The surface this binder covers runs across the β-strands and adjoining loops of a FeoA-like domain-containing ferrous iron transporter protein from Eubacteriales, and extends onto one helix. The strands and loops mix hydrophobic side chains with glutamates, while the helix offers lysine, arginine and glutamine. The binder is an antibody Fv. All structures and outcomes here are model predictions, and none has been checked by experiment.

Target sequence: MTHIVQLTELKRGEKAVITELISFKEMRRRLQDMGMIEGTTVECVGKSPLGDPCAFLIRGAVIALRKEDAGSVMVECSD

Starting design: VH: QVQLVQSGAEVKKPGSSVKVSCKASGGTFSLSTFHWVRQAPGQGLEWIGRIIRLSNIINYNQKFKGRATITADKSTSTAYMELSSLRSEDTAVYYCARTLQSYEEVSEYWGQGTLVTVSS VL: QIQLTQSPSSLSASVGDRVTITCSASSSVQIMYWYQQKPGKAPKAWIYYASNLASGVPSRFSGSGSGTDYTLTISSLQPEDFATYYCQQRLSYPHTFGGGTKVEIK

Structure prediction before any mutation:
């Protein structure tokens, strides 16, 4: 069964597919330039001790994102 | 200019199938998401499912599981929705909608609708 | 599934009136769209992500809300605003629509 969550909810090693960005203007543009577009697979590859920022593998690059940025990325994952 | 043109109206008997086409022009077909939505006469809108073209991930409304099939053909830039085992309550206008995401906005375009009438 | 309850189901108002339509979700959502539909026509995306006007939508329209409670407001109703307005959530499967609010001009 699949469900939609915020990217921030992925645990280390979990993969998901981006379904929608709900950010605006500059943040939206930056995320899209990093490959955060609908249909792209993303993996959580690490989290800091406090859970923020998190590292994500997307299109072959590892990108660190803070919760405010990653929280606007909606992803679909399997239970 | 993005445009969606759907196939024409159909009259079907109970138990048969219908396949509605949605030809897209403009924009990049592989970067689009296509939704299928229906509206029974005098009623509200009901989501059937969608296909995310970049990943070819398809999600269906559970109500239509086993009866609805959503596909897409890149070579003709056409999305399809097929509904099988038709019943009279499937009489509705069927819409396709195309979502395109850009830097500044989300653009969404709807086809003109396809009336499917299911009657004996 | 997430149920969306729109209120009122219909309303009648005069040109120039301020009109507010509400959409309440049975659980918290983050992806809320609004659509305008005129009789015999396909719906048009009107507001996305609660508050962003789609291209070509007049500035008299606004949207707000978060969590479970969302609104669409027309600051000064015009004759061309006669339509049915639907909210839609895209967080949970199936994506669901509200029942619609029919706006009539007196």
């Amino acid at each position: 069964m699949t469900h939609i969550v915020q990217l921030t909810e992925l645990k280390r090693g979990e993969k998901a597919v981006i379904t929608e960005l709900i950010s605006f203007k500059e943040m939206r543009r930056r995320l899209q330039d990093m490959g955060m577009i609908e249909g792209t697979t993303v993996e959580c590859v690490g989290k800091s001790p406090l859970g923020d920022p998190c590292a994500f593998l997307i299109r072959g690059a590892v990108i660190a994102l803070r919760k405010e940025d990653a929280g606007s990325v909606m992803v679909e994952c399997s239970d | 200019q993005v445009q969606l043109v759907q196939s024409g109206a159909e009259v079907k008997k109970p138990g048969s199938s219908v396949k509605v086409s949605c030809k897209a022009s403009g924009g990049t077909f592989s970067l689009s998401t296509f939704h299928w939505v229906r509206q029974a006469p005098g009623q509200g809108l009901e989501w059937i499912g969608r296909i995310i073209r970049l990943s070819n991930i398809i999600n269906y409304n559970q109500k239509f599981k086993g009866r609805a099939t959503i596909t897409a053909d890149k070579s003709t830039s056409t999305a399809y929705m097929e509904l099988s085992s038709l019943r009279s309550e499937d009489t509705a206008v069927y819409y396709c909608a195309r979502t395109l995401q850009s830097y500044e906005e989300v653009s969404e375009y709807w086809g003109q609708g396809t009336l499917v009438t299911v009657s004996s | 599934q997430i149920q969306l309850t729109q209120s009122p189901s219909s309303l009648s108002a005069s040109v120039g009136d301020r009109v507010t339509i509400t959409c309440s979700a049975s659980s918290s959502v983050q992806i809320m769209y609004w659509y305008q539909q005129k009789p015999g026509k396909a719906p048009k995306a009107w507001i996305y992500y609660a508050s962003n006007l789609a291209s070509g939508v007049p500035s008299r329209f606004s949207g707000s809300g978060s969590g479970t409670d969302y609104t669409l407001t027309i600051s000064s109703l015009q004759p061309e605003d006669f339509a049915t307005y639907y909210c839609q959530q895209r967080l949970s499967y199936p994506h669901t629509f509200g029942g619609g609010t029919k706006v009539e001009i007196k």

Residues are numbered sequentially along each chain, not by an antibody scheme. Binder residues are marked heavy-chain or light-chain. Each round compares one substitution with the baseline, the best design up to that point.

## Round 1: heavy-chain Y103P

Heavy-chain Y103, in CDR-H3, lies against R29, Q32 and D33 of the target and hydrogen-bonds to D33. When Y103P is modeled, the complex is stabilized, and the substitution joins the baseline.

Proline still touches target R29 and Q32 but gives up D33. Nearby, heavy-chain Q101 gains a hydrogen bond to the backbone of target L21, and heavy-chain S102 loses its backbone bond to target Q32. Proline restricts its own backbone, so it may hold the loop in a shape that suits the helix well enough to outweigh the lost bonds.

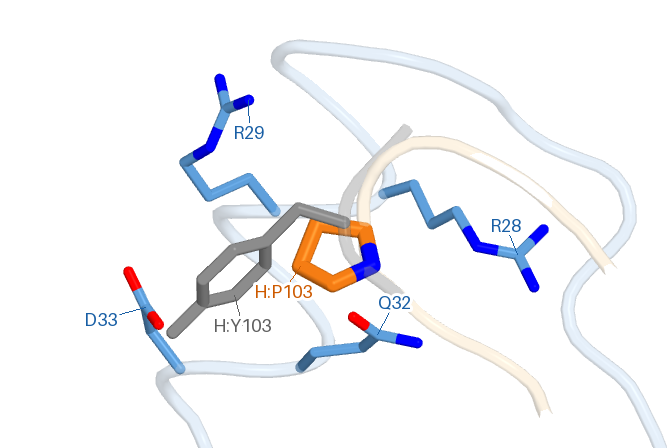
Heavy-chain Y103P, with the old side chain in gray, the new one in orange, and target R28, R29, Q32 and D33 in blue. Each close-up shows one of several predicted models, with close polar atoms joined by dashes; the text goes by what most predictions agree on, which may be fewer bonds.

## Round 2: heavy-chain L100R

Heavy-chain L100, also in CDR-H3, has no lasting contact with the target. The L100R variant is predicted to engage the target about as strongly as the baseline does, and leucine stays.

Arginine finds no partner either, and heavy-chain Q101 loses a hydrogen bond to target R28. The position probably lies too far from the target for its charge to matter much.

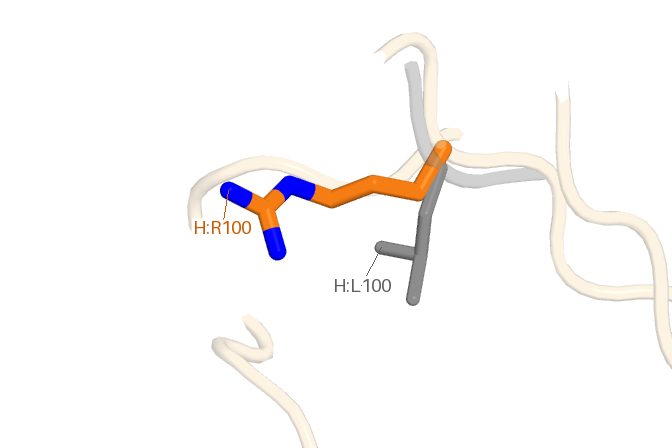
Heavy-chain L100R, with no target residue near enough to draw.

## Round 3: light-chain I31L

Light-chain I31, in CDR-L1, rests against target E20. The takeaway for I31L is that predicted binding deteriorates, so isoleucine is kept.

Leucine loses the contact with target E20 and only grazes I22. The two side chains are the same size, but isoleucine branches closer to the backbone, which likely puts its bulk where this surface can meet it.

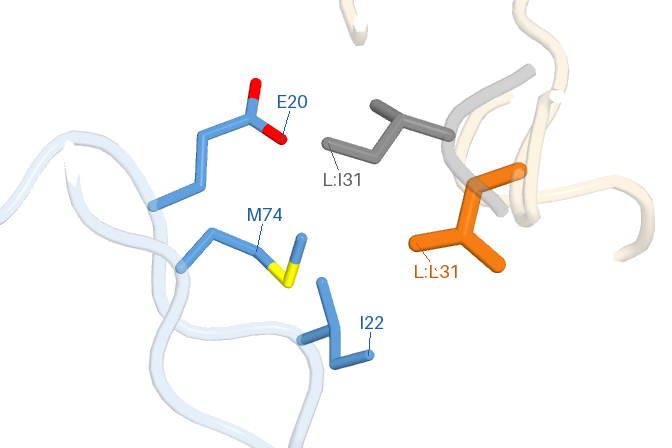
Light-chain I31L with target E20, I22 and M74.

## Round 4: heavy-chain I57L

Heavy-chain I57, in CDR-H2, touches V17 on a target strand. Evaluated in the model, I57L helps binding and is carried forward.

Leucine keeps target V17 and also reaches E76, while heavy-chain Q101 loses a hydrogen bond to target R28. Branching farther from the backbone seems to fill this space better. The same exchange lowered predicted binding in round 3, which suggests that local shape decides between these isomers.

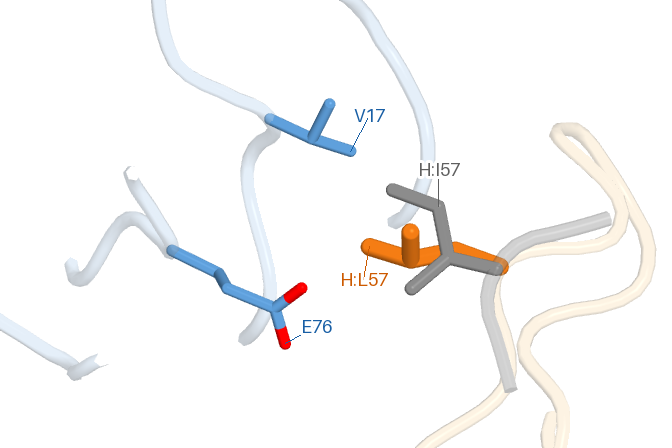
Heavy-chain I57L with target V17 and E76.

## Round 5: light-chain Y93W

Light-chain Y93, in CDR-L3, sits against target I4 and E76 and hydrogen-bonds to the latter. With Y93W in place, the binder is expected to bind about the same, and the baseline is unchanged.

Tryptophan covers the same target residues but hydrogen-bonds to T2 instead of E76. Heavy-chain Q101 also gains bonds to target E38 and the T19 backbone. Either aromatic ring appears to serve, with the rearranged polar contacts giving no net benefit.

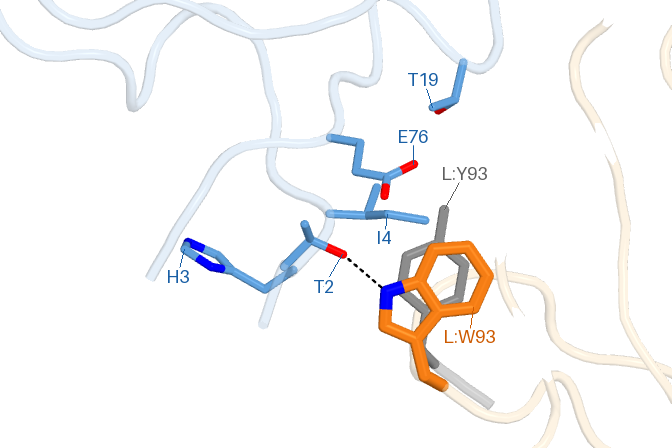
Light-chain Y93W among target T2, H3, I4, T19 and E76.

## Round 6: light-chain H95F

Light-chain H95, in CDR-L3, makes only glancing contact with target I4. Given H95F, the model expects improved binding, and phenylalanine enters the baseline.

The new ring settles against target I4, and heavy-chain Q101 gains contact with target E38. Phenylalanine is larger and less polar than histidine, so it probably completes the hydrophobic cover that light-chain L91 and Y93 already give this isoleucine.

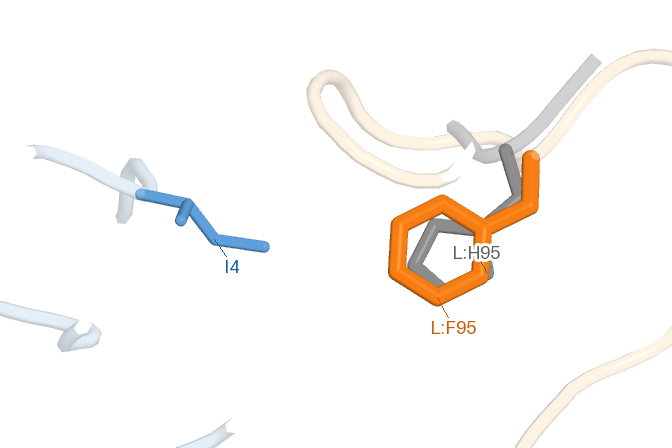
Light-chain H95F beside target I4.

## Round 7: light-chain L91F

Light-chain L91, in CDR-L3, also leans on target I4. When L91F is modeled, the stability of the complex is essentially unaffected, and leucine remains.

Phenylalanine touches both I4 and M74 of the target. Light-chain Q30 gains a hydrogen bond to target Q6, and light-chain I31 gains contact with target E20. These additions bring no predicted advantage, perhaps because leucine already buries the useful part of the patch.

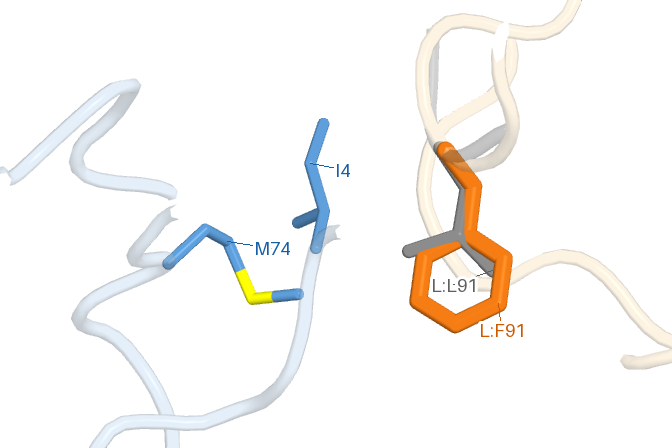
Light-chain L91F with target I4 and M74.

## Round 8: light-chain Y33R

Light-chain Y33, in CDR-L1, hydrogen-bonds to target E20. The Y33R variant is computed to engage the target about as strongly as the baseline does, and is not adopted.

Arginine forms a salt bridge with target E20. Heavy-chain Q101 picks up target I37 and light-chain Q30 bonds to target Q6, but light-chain L91 slips off target I4. Pairing charges means stripping water from both, which may leave the salt bridge worth no more than the neutral bond it replaces.

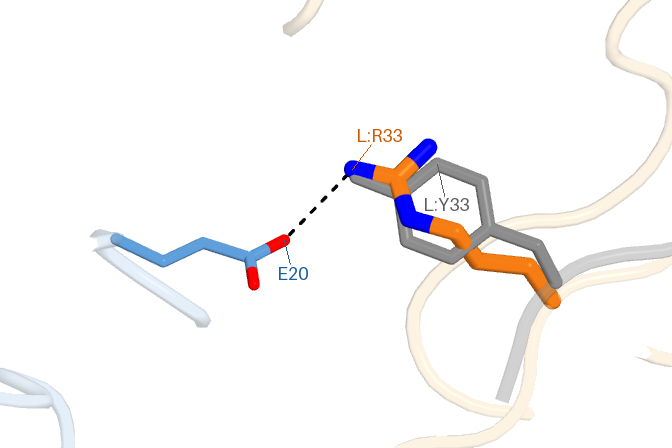
Light-chain Y33R beside target E20.

## Round 9: heavy-chain Q101E

Heavy-chain Q101, in CDR-H3, hydrogen-bonds to the backbone of target L21, makes a backbone bond to target Q32 and lies against target E38. For Q101E, the prediction is that binding deteriorates, so glutamine is retained.

Glutamate gains a salt bridge with target R28, but loses those hydrogen bonds and brings a negative charge close to target E38. Unlike an amide, a carboxylate cannot donate a hydrogen bond. That limitation and the repulsion likely cost more than the new pairing returns.

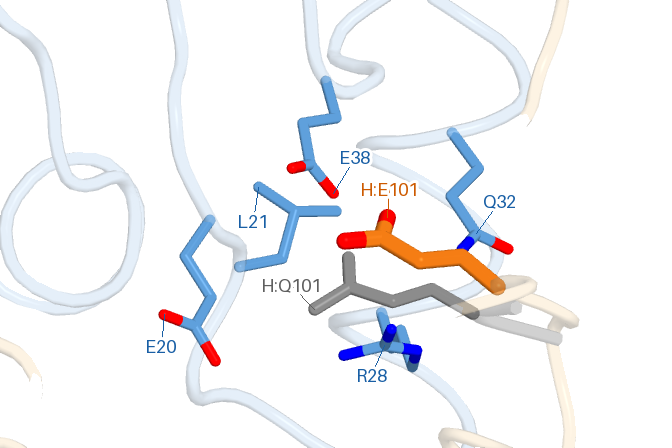
Heavy-chain Q101E among target E20, L21, R28, Q32 and E38.

## Round 10: heavy-chain L57K

Heavy-chain L57, introduced in round 4, contacts target V17 and E76. On evaluation, L57K hurts predicted binding, and leucine stays.

Lysine keeps both contacts and adds a salt bridge to target E76, while heavy-chain Q101 gains a hydrogen bond to target R28. The contacts alone do not explain the decline. One possibility is that a charge is costly to bury beside a valine, especially when heavy-chain R50 already pairs with the same glutamate.

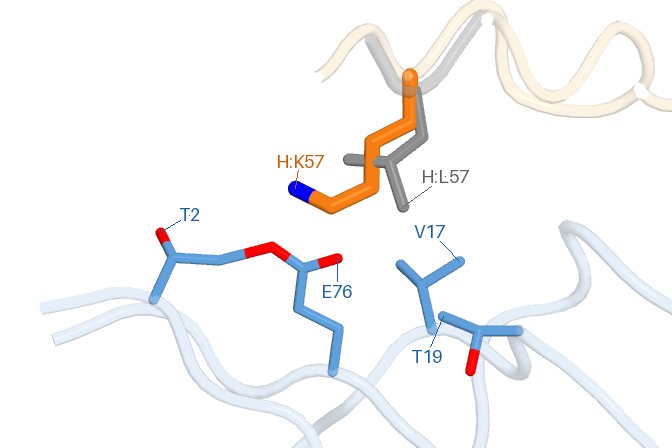
Heavy-chain L57K with target T2, V17, T19 and E76.

## Round 11: heavy-chain V106D

Heavy-chain V106, in CDR-H3, just brushes R28 on the target helix. With V106D in place, the model suggests much the same binding, and the baseline stands.

Aspartate meets target R28 and forms a salt bridge with it. Heavy-chain P103 gains a backbone hydrogen bond to target R29, while heavy-chain S102 loses its own to target R28. The loop appears to trade one hold on the helix for another of similar value.

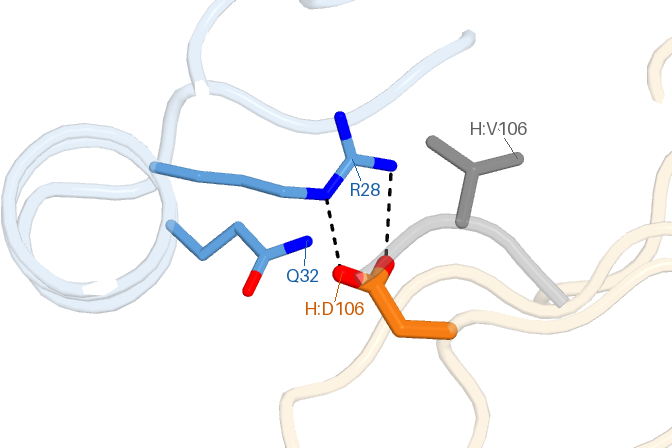
Heavy-chain V106D with target R28 and Q32, the old binder superimposed on the new pose.

## Round 12: light-chain Y49I

Light-chain Y49, in CDR-L2, spans target E20, L21 and I22, hydrogen-bonding to E20 and the L21 backbone. Given Y49I, the model expects essentially unaltered binding, and tyrosine is kept.

Isoleucine retains only the contact with target I22, while light-chain I31 gains contact with target E20. The tyrosine's hydrogen bonds may contribute little overall, since water could satisfy the same groups.

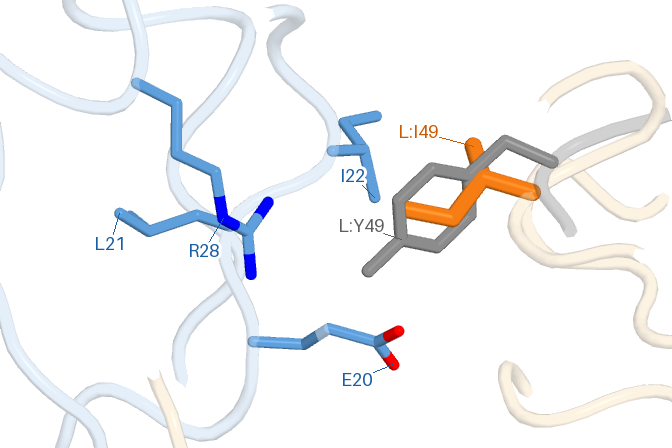
Light-chain Y49I with target E20, L21, I22 and R28.

## Round 13: heavy-chain S102Q

Heavy-chain S102, in CDR-H3, makes a backbone hydrogen bond to target R28. When S102Q is modeled, the complex is about as stable as before, so serine remains.

Glutamine preserves that bond and adds nothing new. A contact made through the backbone is probably indifferent to which of these side chains is attached.

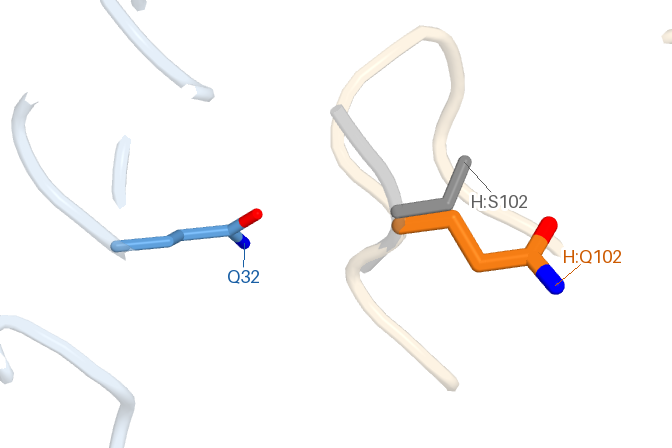
Heavy-chain S102Q near target Q32.

## Round 14: heavy-chain I52N

Heavy-chain I52, in CDR-H2, nestles against target T19 and E38. The I52N variant is predicted to engage the target far less strongly than the baseline does, and is dropped.

Asparagine exchanges that packing for a hydrogen bond to target E38. Heavy-chain L54 also loses target I37, and heavy-chain L57 loses target E76. New contacts from heavy-chain Q101 to the target T19 backbone and from light-chain I31 to target E20 do not compensate. The isoleucine likely acts as a hydrophobic anchor that also seats its neighbors in the loop.

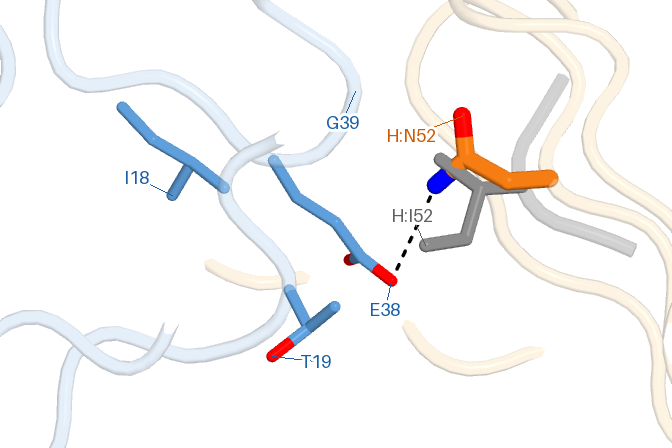
Heavy-chain I52N with target I18, T19, E38 and G39.

## Round 15: light-chain Q30Y

Light-chain Q30, in CDR-L1, lies alongside target Q6. The takeaway for Q30Y is that predicted binding holds steady, leaving the baseline as it is.

Tyrosine spreads over target Q6, I22 and M74, but light-chain L91 loses contact with target I4. Wider coverage in one place may be offset by looser packing in the other.

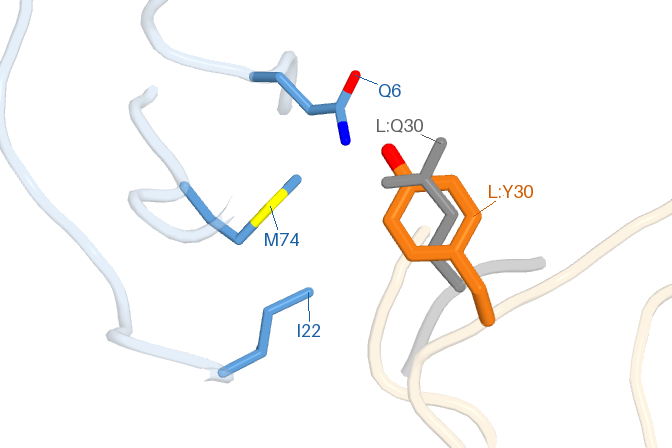
Light-chain Q30Y with target Q6, I22 and M74.

## Round 16: heavy-chain S55W

Heavy-chain S55, in CDR-H2, sits close against target G39. Assessed in the model, S55W hurts binding, so serine is retained.

Tryptophan makes no stable contact, and the loop's other interactions shift. Heavy-chain R53 now touches target I37 and hydrogen-bonds to target T40 and the E38 backbone. However, heavy-chain L54 leaves target I37 and G39, and heavy-chain R50 loses its salt bridge to target E76. Glycine allows a close approach that probably leaves no room for so large a ring.

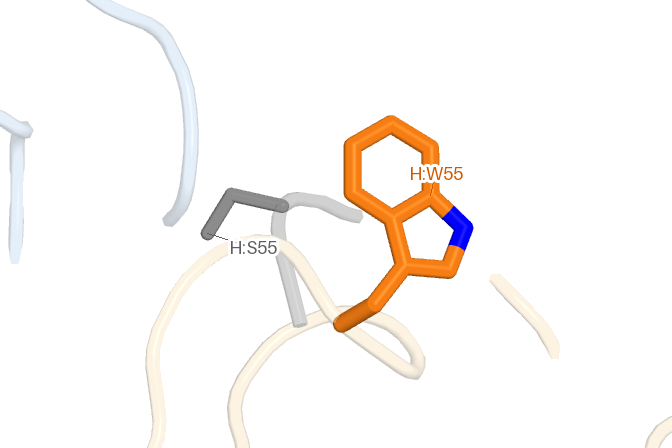
Heavy-chain S55W, with the old binder superimposed on the new pose and no target residue near enough to draw.

## Round 17: heavy-chain R50E

Heavy-chain R50, in CDR-H2, forms a salt bridge with target E76. With R50E in place, the binder is expected to bind far worse, and arginine stays.

The substitution puts a negative charge next to target E76, and heavy-chain I52 loses target T19. Elsewhere, heavy-chain E104 pairs with target K25, light-chain Q30 bonds to target Q6 and light-chain I31 touches target E20. Turning attraction into repulsion most likely overwhelms these gains.

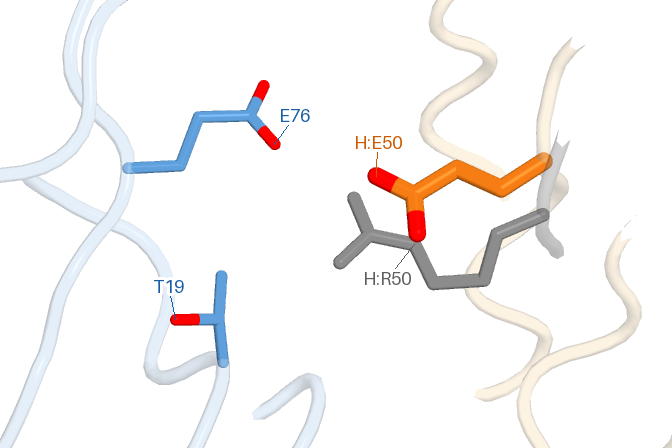
Heavy-chain R50E with target T19 and E76.

## Round 18: light-chain Y49A

Light-chain Y49 still covers target E20, L21 and I22, with hydrogen bonds to E20 and the L21 backbone. Given Y49A, the model expects binding to be about the same, and the substitution is not carried forward.

Alanine touches target I22 and F24, while heavy-chain Q101 gains contact with target I37 and light-chain Y33 settles against target E20. Together with round 12, this suggests that the ring and its hydroxyl are dispensable, perhaps because surrounding residues adjust.

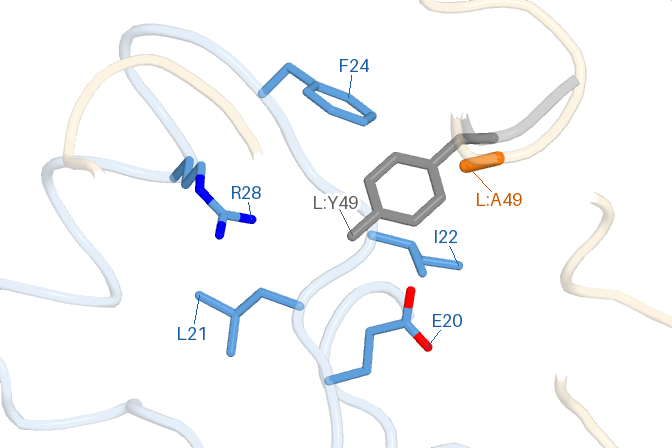
Light-chain Y49A among target E20, L21, I22, F24 and R28.

## The resulting design

The best design overall combines heavy-chain I57L/Y103P with light-chain H95F. It is predicted to bind far better than the starting design, and confidence in its modeled interface is moderate.

Final design: VH: QVQLVQSGAEVKKPGSSVKVSCKASGGTFSLSTFHWVRQAPGQGLEWIGRIIRLSNLINYNQKFKGRATITADKSTSTAYMELSSLRSEDTAVYYCARTLQSPEEVSEYWGQGTLVTVSS VL: QIQLTQSPSSLSASVGDRVTITCSASSSVQIMYWYQQKPGKAPKAWIYYASNLASGVPSRFSGSGSGTDYTLTISSLQPEDFATYYCQQRLSYPFTFGGGTKVEIK

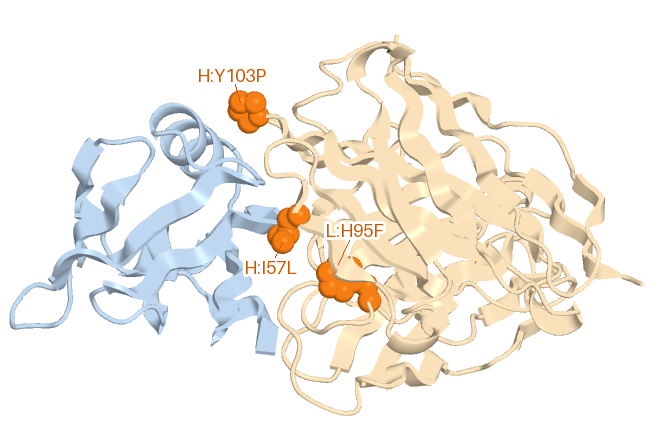
The whole final complex, with the target in pale blue, the binder in pale orange, and side chains that differ from the start as orange spheres.

## What this target wants from a binder

The predictions place the most weight on CDR-H2. They favor a positive charge at heavy-chain 50 opposite target E76, a branched hydrophobic residue at heavy-chain 52 against target T19 and E38, and a small residue at heavy-chain 55 over target G39. At heavy-chain 57, leucine is preferred to both isoleucine and lysine.

In CDR-H3, they favor proline over tyrosine at heavy-chain 103 against the helix, and a neutral amide at heavy-chain 101. Target I4 is better served by phenylalanine than histidine at light-chain 95, and light-chain 31 prefers isoleucine to leucine. Light-chain 30, 33, 49, 91 and 93 and heavy-chain 100, 102 and 106 tolerate the substitutions tried, without gaining from them.

The models disfavor negative charge near target E76 or E38, a polar replacement for heavy-chain I52, and bulk facing target G39. No substitution that adds a salt bridge improves predicted binding, so the predictions favor keeping the existing charge pair and refining the nonpolar fit across the site.